How can a small helical protein grip a surface that is partly oily and partly polar? The site here, on a nucleotidyltransferase from Pseudomonadota, is mostly helical and sets leucines and tyrosines among glutamines and charged residues. A binder must cover the nonpolar groups while giving the polar ones partners or access to water. All structures and outcomes below come from computed models of the complex, and none is measured.

Target sequence: MPRDGQRNQHLRQRVAQLAAQLMMEHGINDHAQAKRKAARQLGLPAGTGLPSNEEVDSELRLYASLYETDLLDNELEVRQRQALEVMETLAAFQPRLVGGLAQGIAARHGDIELEVYADSSKEFEQFLLNADIEFKSEERRGGSFFNLFSHPADVQIRVLPVQSMQSASRNLPESRRRLTADQLRHQMSAQIVGREAEDDEAAMDVTAYPDSDASATGRGRT

Starting minibinder, 64 residues: MSKSTEEAKKKIKELEEKYKKTGSKREQKIVDRLKKKLENGEDPEPILSFVEFKLDLAEEEEKQ

Structure prediction before any mutation:
């Protein structure tokens, strides 16, 4: 019986790996759904110990680190420019870019994620109606969300109370980046400068990239 | 070099051989990135487990 523990650990890891693949490649956003489908594909009986969401997220981070570098820098820049345009339109509401795009990564099928600050979600909704901007609103556990239909990416906006803006500014954890439009412009300018230096180096010798360690220091967030 | 690192290198080579049969440049890039992660000193155990997972999937496809 000493090998049952190792076999169970291996099976849990396989479920986590397959669940992460299902989430990345098939658009399943629900961890529980992905884990159940993965377990079923592996032929595991009901009641088998499933991996934690943290174990699945570890596999997702590895998966993303292997596949994210297939995303062209142009596609990232296009989404960042779109985000900037929307944030400028929403300037009265002090928009913040969040999620993967704020960290310089773009999920293959991800929306642009913004937070805005308003006295109420009705105030924000009225602004969108007056600007003739098409949206769908919904209430979730995290508050009021507005989905804007735009190209190339849709935009999801979470409405926060104005009074929380001061607190969020002061207590923002480093790992939960919330970029203002100015900060996004600065990040994009730094990326362009690094890109231009890389292009000059590539015109001379494309096989070497000495900055990979600097890029790798953000590895766990990509 | 650790035993886990050596085993990961061996399994990556096996995966590379299977991916050569498909001719996919995307899959070859994945192999190259796995190799680079080991060269950069990343923990070999998650890498080895991922490669074994992909080898199992590739073997299932061959049986079908």
């Amino acid at each position: 019986m000493p090998r049952d523990g190792q076999r169970n650990q291996h099976l849990r890891q396989r479920v986590a790996q397959l669940a992460a693949q299902l989430m990345m490649e098939h658009g399943i956003n629900d961890h529980a759904q992905a884990k159940r489908k993965a377990a079923r594909q592996l032929g595991l009986p009901a009641g088998t110990g499933l991996p934690s969401n943290e174990e699945v997220d570890s596999e997702l981070r590895l998966y993303a680190s292997l596949y994210e570098t297939d995303l062209l820098d142009n596609e990232l820049e296009v989404r960042q420019r779109q985000a900037l345009e929307v944030m400028e339109t929403l300037a009265a509401f002090q928009p913040r870019l969040v999620g993967g795009l704020a960290q310089g990564i773009a999920a293959r099928h991800g929306d642009i994620e913004l937070e805005v600050y308003a006295d109420s979600s009705k105030e924000f909704e009225q602004f969108l109606l007056n600007a003739d901007i098409e949206f769908k609103s919904e209430e979730r556990r995290g508050g009021s969300f507005f989905n804007l239909f735009s190209h190339p990416a849709d935009v999801q906006i979470r409405v926060l109370p104005v009074q929380s803006m001061q607190s969020a500014s002061r207590n923002l954890p480093e790992s939960r980046r919330r970029l203002t439009a100015d900060q996004l412009r600065h990040q994009m300018s730094a990326q362009i400068v690094g890109r231009e230096a890389e292009d000059d180096e590539a015109a001379m010798d494309v096989t070497a990239y000495p900055d990979s360690d600097a890029s790798a220091t953000g590895r766990g967030r990509t | 070099m650790s035993k886990s690192t050596e085993e990961a290198k061996k399994k990556i080579k096996e995966l590379e051989e299977k991916y050569k049969k498909t001719g996919s440049k995307r899959e070859q890039k994945i192999v190259d990135r796995l190799k680079k992660k080991l060269e950069n000193g990343e923990d070999p155990e998650p890498i080895l487990s991922f490669v074994e997972f992909k080898l199992d999937l590739a073997e299932e496809e061959e049986k079908q």

The binder meets the site with its second and third helices. Every substitution is in the binder and is made on the best design so far, initially this starting sequence.

## Positions 30 and 34

What happens when I30Y and L34F put aromatic rings on helix 2? The design is far inferior by the score, with no reliable pose. The original Ile30 and Leu34 both rest on target Leu66, and Ile30 also meets Tyr67. The rings may crowd this patch, though neither can be blamed individually.

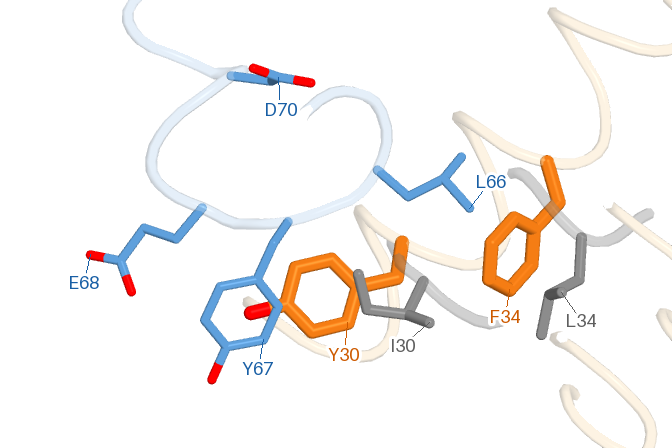
I30Y and L34F near target Leu66 and Tyr67, with old side chains gray, new ones orange and target residues blue. Throughout, dashed lines are the polar contacts of just the one model drawn; the text goes by what most predictions agree on, which may be fewer bonds.

## Position 29

Does K29R, on helix 2, matter? The prediction is essentially unchanged. Lys29 has no lasting target contact here, whereas Arg29 forms a salt bridge with target Asp70, and binder Lys54 gains a hydrogen bond to Tyr67. These additions bring no clear benefit, so Lys29 stays.

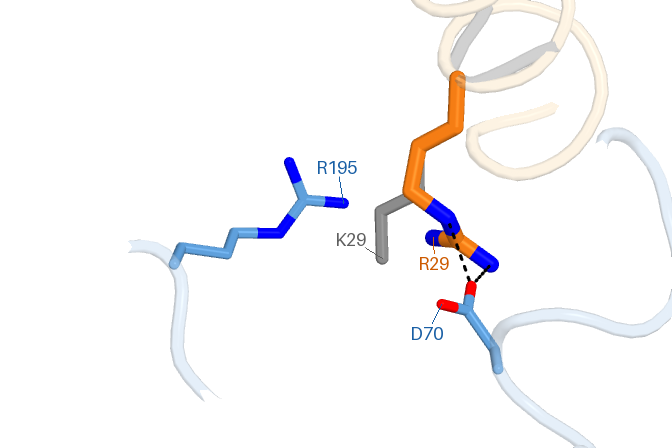
K29R near target Asp70 and Arg195, with the old binder overlaid on the new pose.

## Positions 49 and 56

How do S49A and D56S affect helix 3? The design is predicted to bind much more weakly. Ala49 keeps a backbone hydrogen bond to target Gln17 but lacks the hydroxyl that bonds to Gln13 and Gln17. Ser56 only grazes target Arg14, where Asp56 forms a salt bridge. The pose shifts and binder Phe53 leaves Arg14, suggesting that one or both polar residues hold the helix in position.

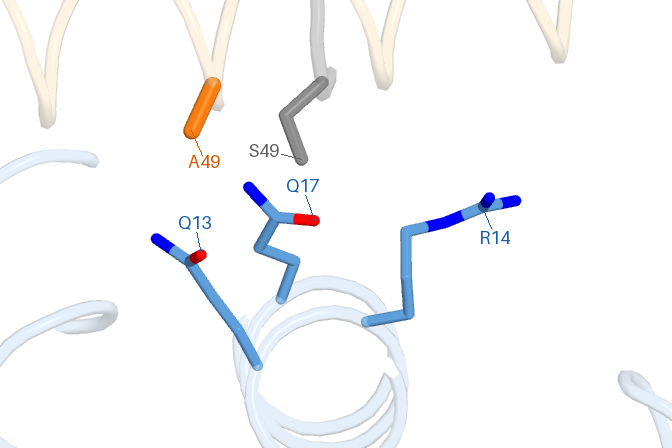
S49A beside target Gln13, Arg14 and Gln17.

## Position 34

What does L34R do on helix 2? It comes out far behind in the prediction, and the binder's placement becomes uncertain. Leu34 lies against target Leu66, a nonpolar neighbor that probably cannot compensate a charged group for lost water.

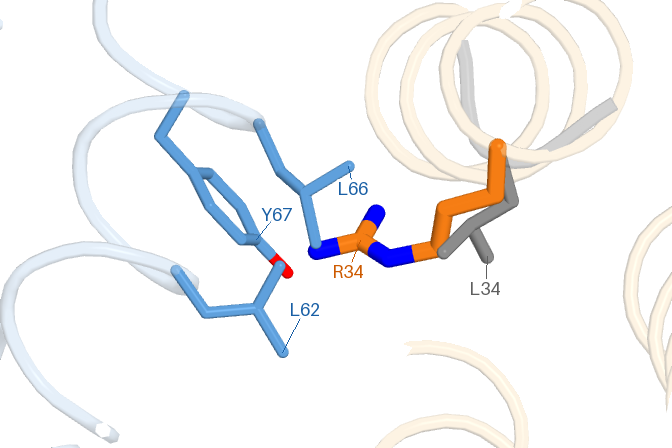
L34R overlaid on the earlier pose, near target Leu62, Leu66 and Tyr67.

## Positions 50 and 53

How does helix 3 respond to F50V with F53L? A much weaker binder is expected, and no dependable pose emerges. Phe50 ordinarily covers target Leu62, Tyr63 and Leu66, while Phe53 lies across Arg14, Gln17 and Leu18. The smaller replacements remain hydrophobic but presumably cover too little surface.

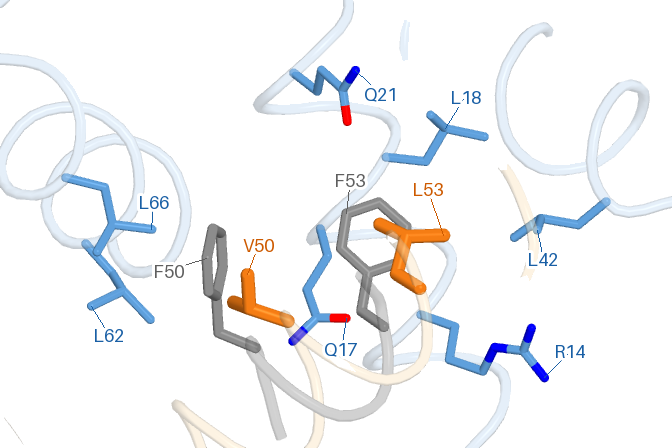
F50V and F53L near target Arg14, Gln17, Leu18, Leu62 and Leu66.

## Positions 26 and 33

What follows from R26I and R33H on helix 2? By the score the design is greatly inferior, and its pose is unresolved. Arg26 normally touches target Tyr67 and pairs with Asp70, while Arg33 rests on Leu66 and hydrogen-bonds to its backbone. Both replacements give up reach and charge, and their effects cannot be separated here.

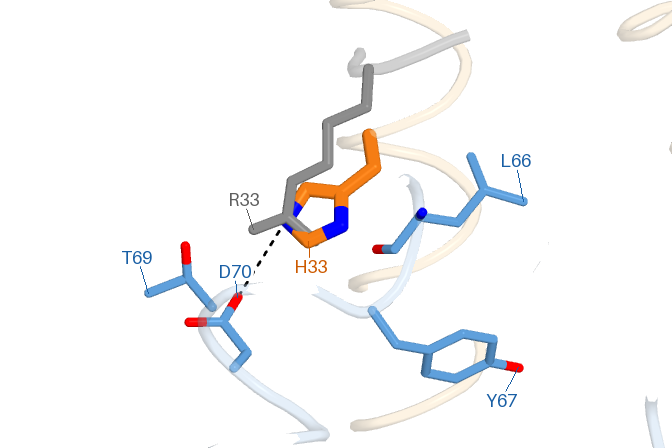
R33H near target Leu66, Tyr67, Thr69 and Asp70.

## Positions 34 and 50

How do the larger side chains of L34W and F50Y fare? The design comes out behind in the prediction. Trp34 keeps contact with target Leu66, bonds to its backbone and reaches Tyr67, while Tyr50 trades Leu62 for Tyr67. However, binder Ile30 and Arg33 both lose hold of Leu66, so the added bulk seems to displace existing contacts.

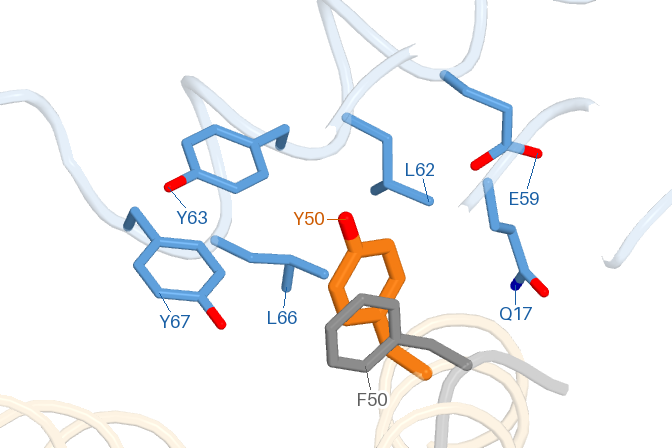
F50Y among target Leu62, Tyr63, Leu66 and Tyr67.

## Position 53

What does F53L do by itself? Predicted binding is much weaker, without a trustworthy pose. This substitution is therefore enough to disrupt the model even with Phe50 intact. A flat ring probably spans target Arg14, Gln17 and Leu18 in a way that branched leucine cannot.

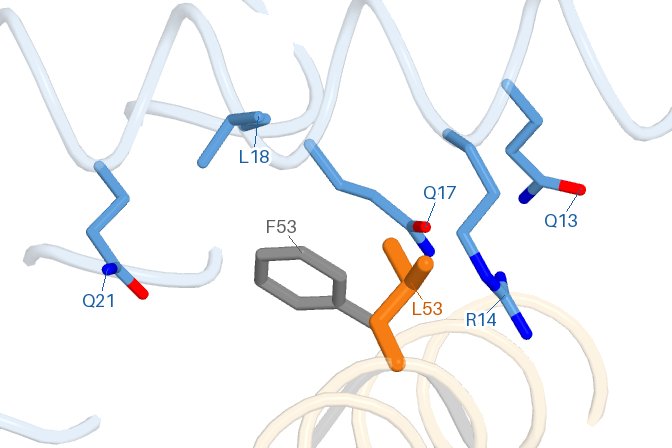
F53L overlaid on the earlier pose, near target Arg14, Gln17 and Leu18.

## Position 26

Does R26M make a difference on helix 2? The design is about level by the score and is not adopted. Met26 loses arginine's contact with target Tyr67 and only brushes Asp70, but binder Lys29 picks up the salt bridge. A neighboring positive charge can apparently stand in for Arg26.

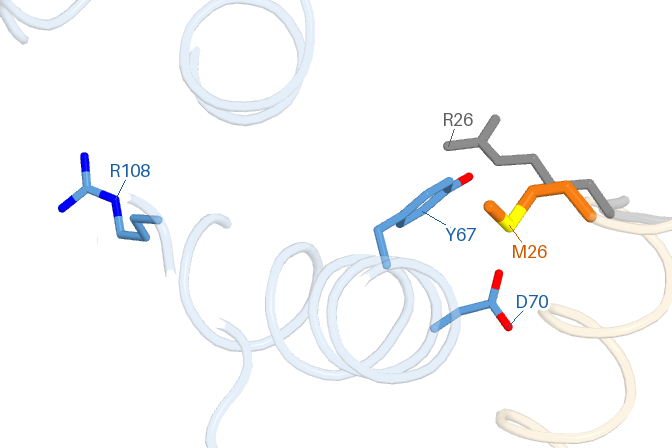
R26M near target Tyr67, Asp70 and Arg108.

## Position 30

What comes of I30V, which removes one carbon? The design is predicted to bind more tightly and becomes the best design so far. Val30 sits against target Leu66 and Tyr67, just as Ile30 does. The contacts do not explain the gain, although a smaller side chain might fit more comfortably.

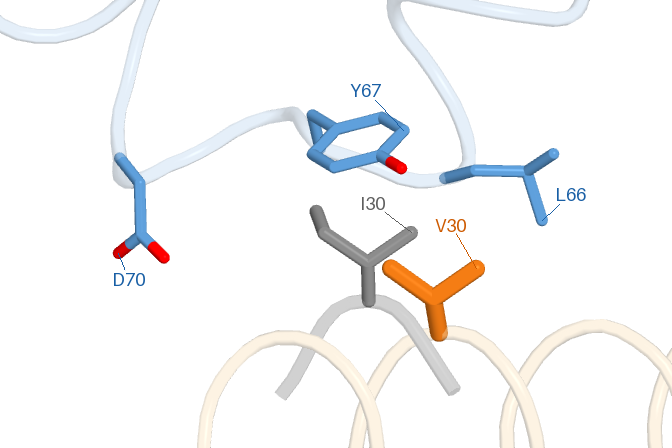
I30V beside target Leu66 and Tyr67.

## Positions 13 and 46

What do K13A on helix 1 and P46H on helix 3 bring? The design is superior by the score, and both substitutions join Val30 in the best design so far. Neither lysine nor alanine at binder position 13 holds a target contact. Pro46 scarcely reaches target Leu62, whereas His46 lies against Leu62 and Glu59 and hydrogen-bonds to Glu59. Binder Arg33 also gains packing and a hydrogen bond with Thr69. Histidine's polar ring is a plausible cause, but the substitutions are not tested separately.

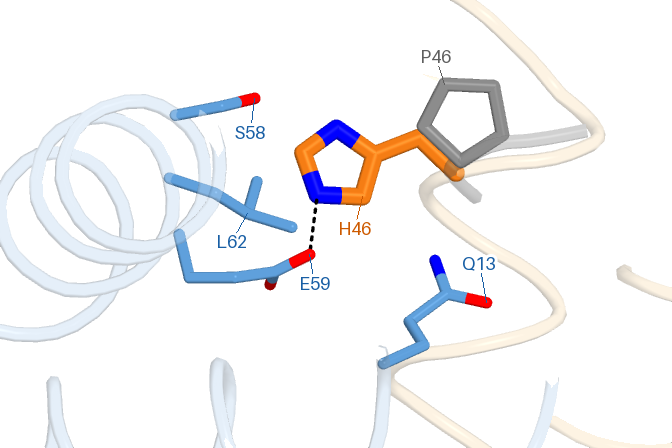
P46H beside target Glu59 and Leu62.

## Positions 46 and 50

What is the effect of H46S with F50W? This design is expected to be a weaker binder. Ser46 gives up histidine's contacts with target Glu59 and Leu62, probably because it is too short. Trp50 keeps Leu62 and Leu66 but exchanges Tyr63 for Tyr67. Either change could account for the decline.

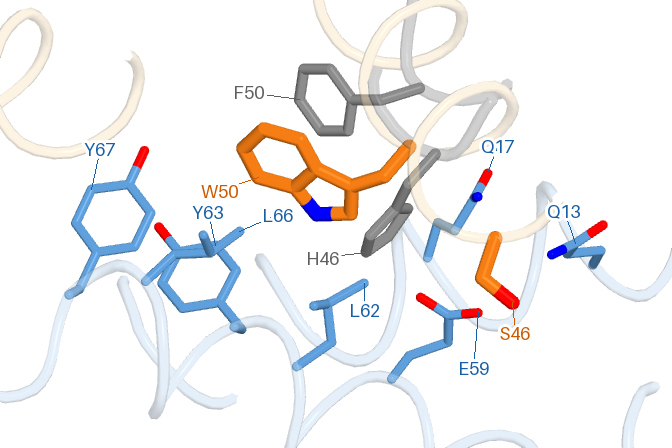
F50W and H46S near target Glu59, Leu62, Tyr63, Leu66 and Tyr67.

## Positions 30 and 46

What if V30I and H46P restore two starting residues? The design falls far behind in the prediction. Ile30 still meets target Leu66 and Tyr67, but Pro46 loses Glu59 and hardly reaches Leu62, and binder Arg33 stops packing against Thr69. Ala13 remains, so it evidently cannot sustain the gains alone.

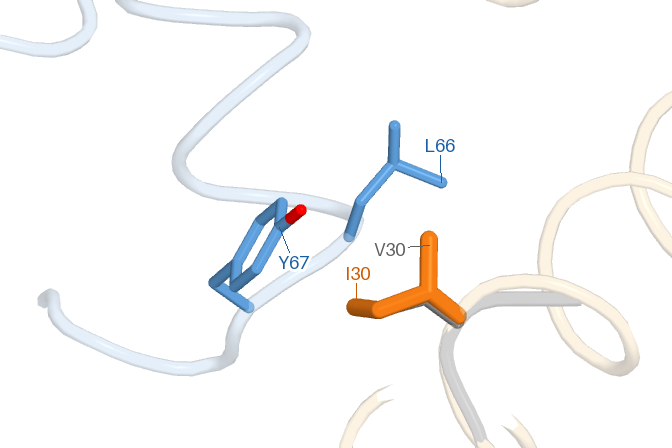
V30I beside target Leu66 and Tyr67, with the old binder overlaid on the new pose.

## Positions 25 and 53

How does F53L behave alongside K25L on helix 2? The design is predicted to bind far more weakly. Binder position 25 stays clear of the target with either residue. Leu53 retains target Gln17 but loses Arg14 and Leu18, and binder Arg33 loses its hydrogen bond to Thr69. Given the result for F53L alone, the missing ring is the likelier cause.

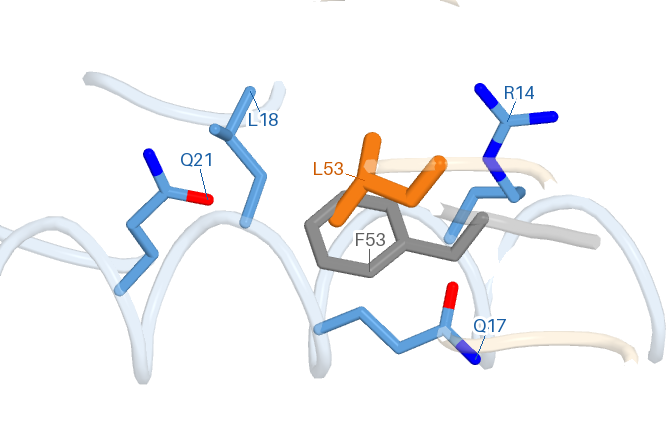
F53L beside target Arg14, Gln17, Leu18 and Gln21.

## Position 29 in a new setting

Does K29R act differently now that Ala13, Val30 and His46 are present? The prediction hardly moves, and lysine is kept. This time Lys29 has the salt bridge with target Asp70, and Arg29 makes no lasting contact. Since neither gaining nor losing this bridge matters much, it appears to contribute little.

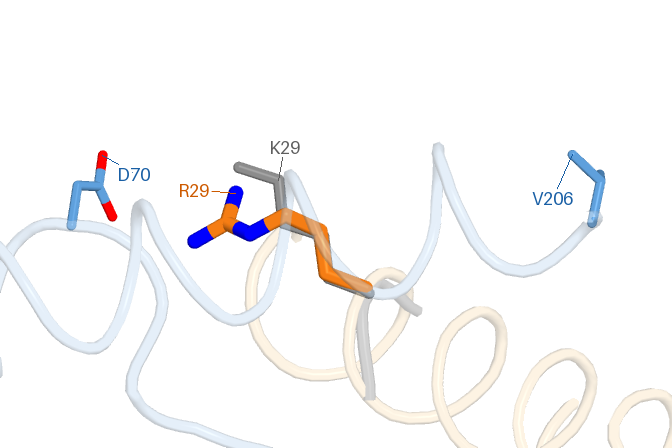
K29R near target Asp70 and Val206.

## Positions 33 and 50

What results from R33Y and F50D? The design is expected to be a much weaker binder, and its pose cannot be trusted. Tyrosine replaces an arginine that packs against and hydrogen-bonds with target Leu66 and Thr69. Aspartate puts a charge where Phe50 covers Leu62, Tyr63 and Leu66. Burying that charge is likely costly, though either substitution may contribute.

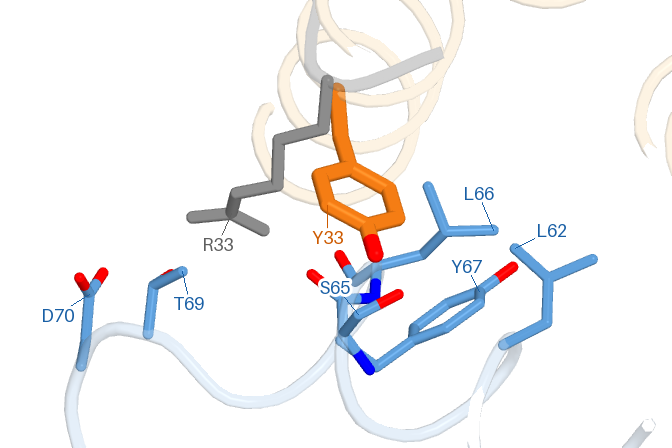
R33Y overlaid on the earlier pose, near target Leu66, Thr69 and Asp70.

## Positions 54 and 56

How does helix 3 take the charge reversals K54E and D56K? The score rates the design far inferior. Glu54 keeps a hydrogen bond to target Tyr67 but loses the one to Gln21. Lys56 replaces the salt bridge to Arg14 with a glancing contact between like charges, which probably repel. Binder Phe50 also loses Tyr63, and Phe53 loses Arg14.

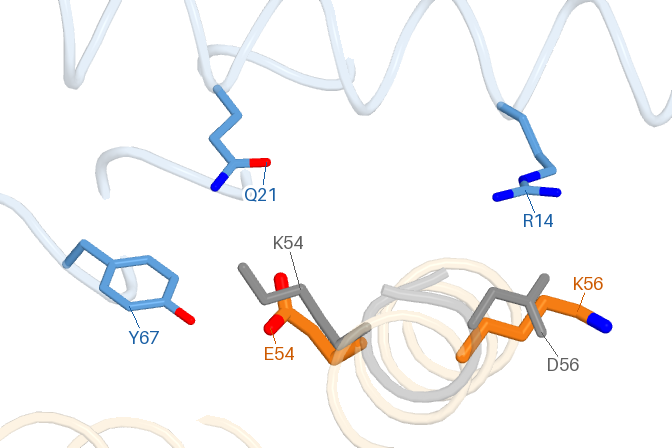
K54E and D56K near target Arg14, Gln21 and Tyr67.

## Position 32

Does the charge reversal D32K on helix 2 matter? The design comes out roughly even in the prediction and is not carried forward. Neither side chain engages the target consistently, which may explain the tolerance. Binder Arg33 loses its contacts with Thr69 at no evident cost.

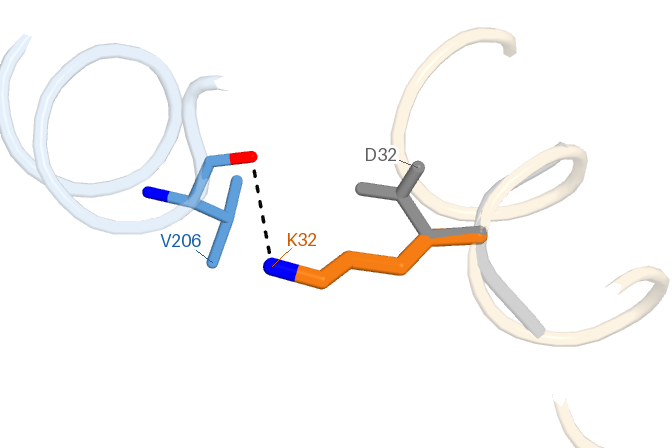
D32K near target Val206, with the old binder overlaid on the new pose.

## What the target asks of a binder

The best design overall carries K13A, I30V and P46H. It is far superior to the start by the score, and its interface is modelled with confidence.

Final sequence: MSKSTEEAKKKIAELEEKYKKTGSKREQKVVDRLKKKLENGEDPEHILSFVEFKLDLAEEEEKQ

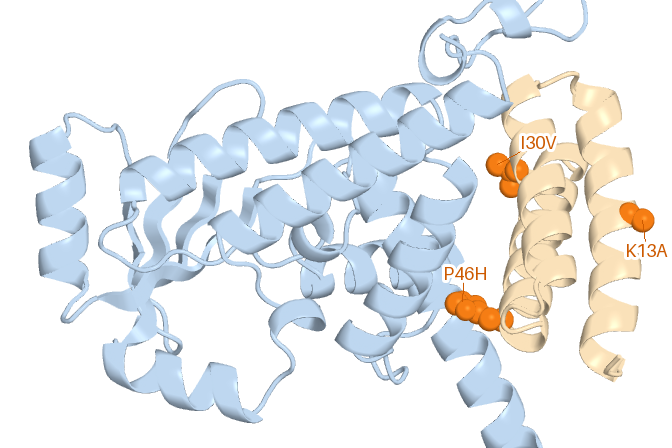
The final complex, with the target pale blue, the binder pale orange and side chains that differ from the start as orange spheres.

The predictions favor closely fitted nonpolar cover for target Leu62, Tyr63, Leu66 and Tyr67, supplied by a small branched Val30, an aliphatic Leu34 and an aromatic Phe50. They also favor a ring at binder position 53, where phenylalanine spans target Arg14, Gln17 and Leu18.

Around this core, the favored design offers matching polar groups. Its His46 bonds to target Glu59, Ser49 to Gln13 and Gln17, Lys54 to Gln21 and Tyr67, and Asp56 to Arg14. The long side chains of binder Arg33 and Lys37 lie over Leu66 while bonding to the Leu66 backbone and Ser65, respectively. Most of this support comes from paired substitutions, and Lys37 is never varied. Binder positions 26, 29 and 32 appear more forgiving.

The predictions argue most directly against arginine at binder position 34 and leucine at 53. Paired substitutions also caution against added bulk at 30, 34 and 50, a charge at 50, and stripping or reversing the polar groups along helix 3.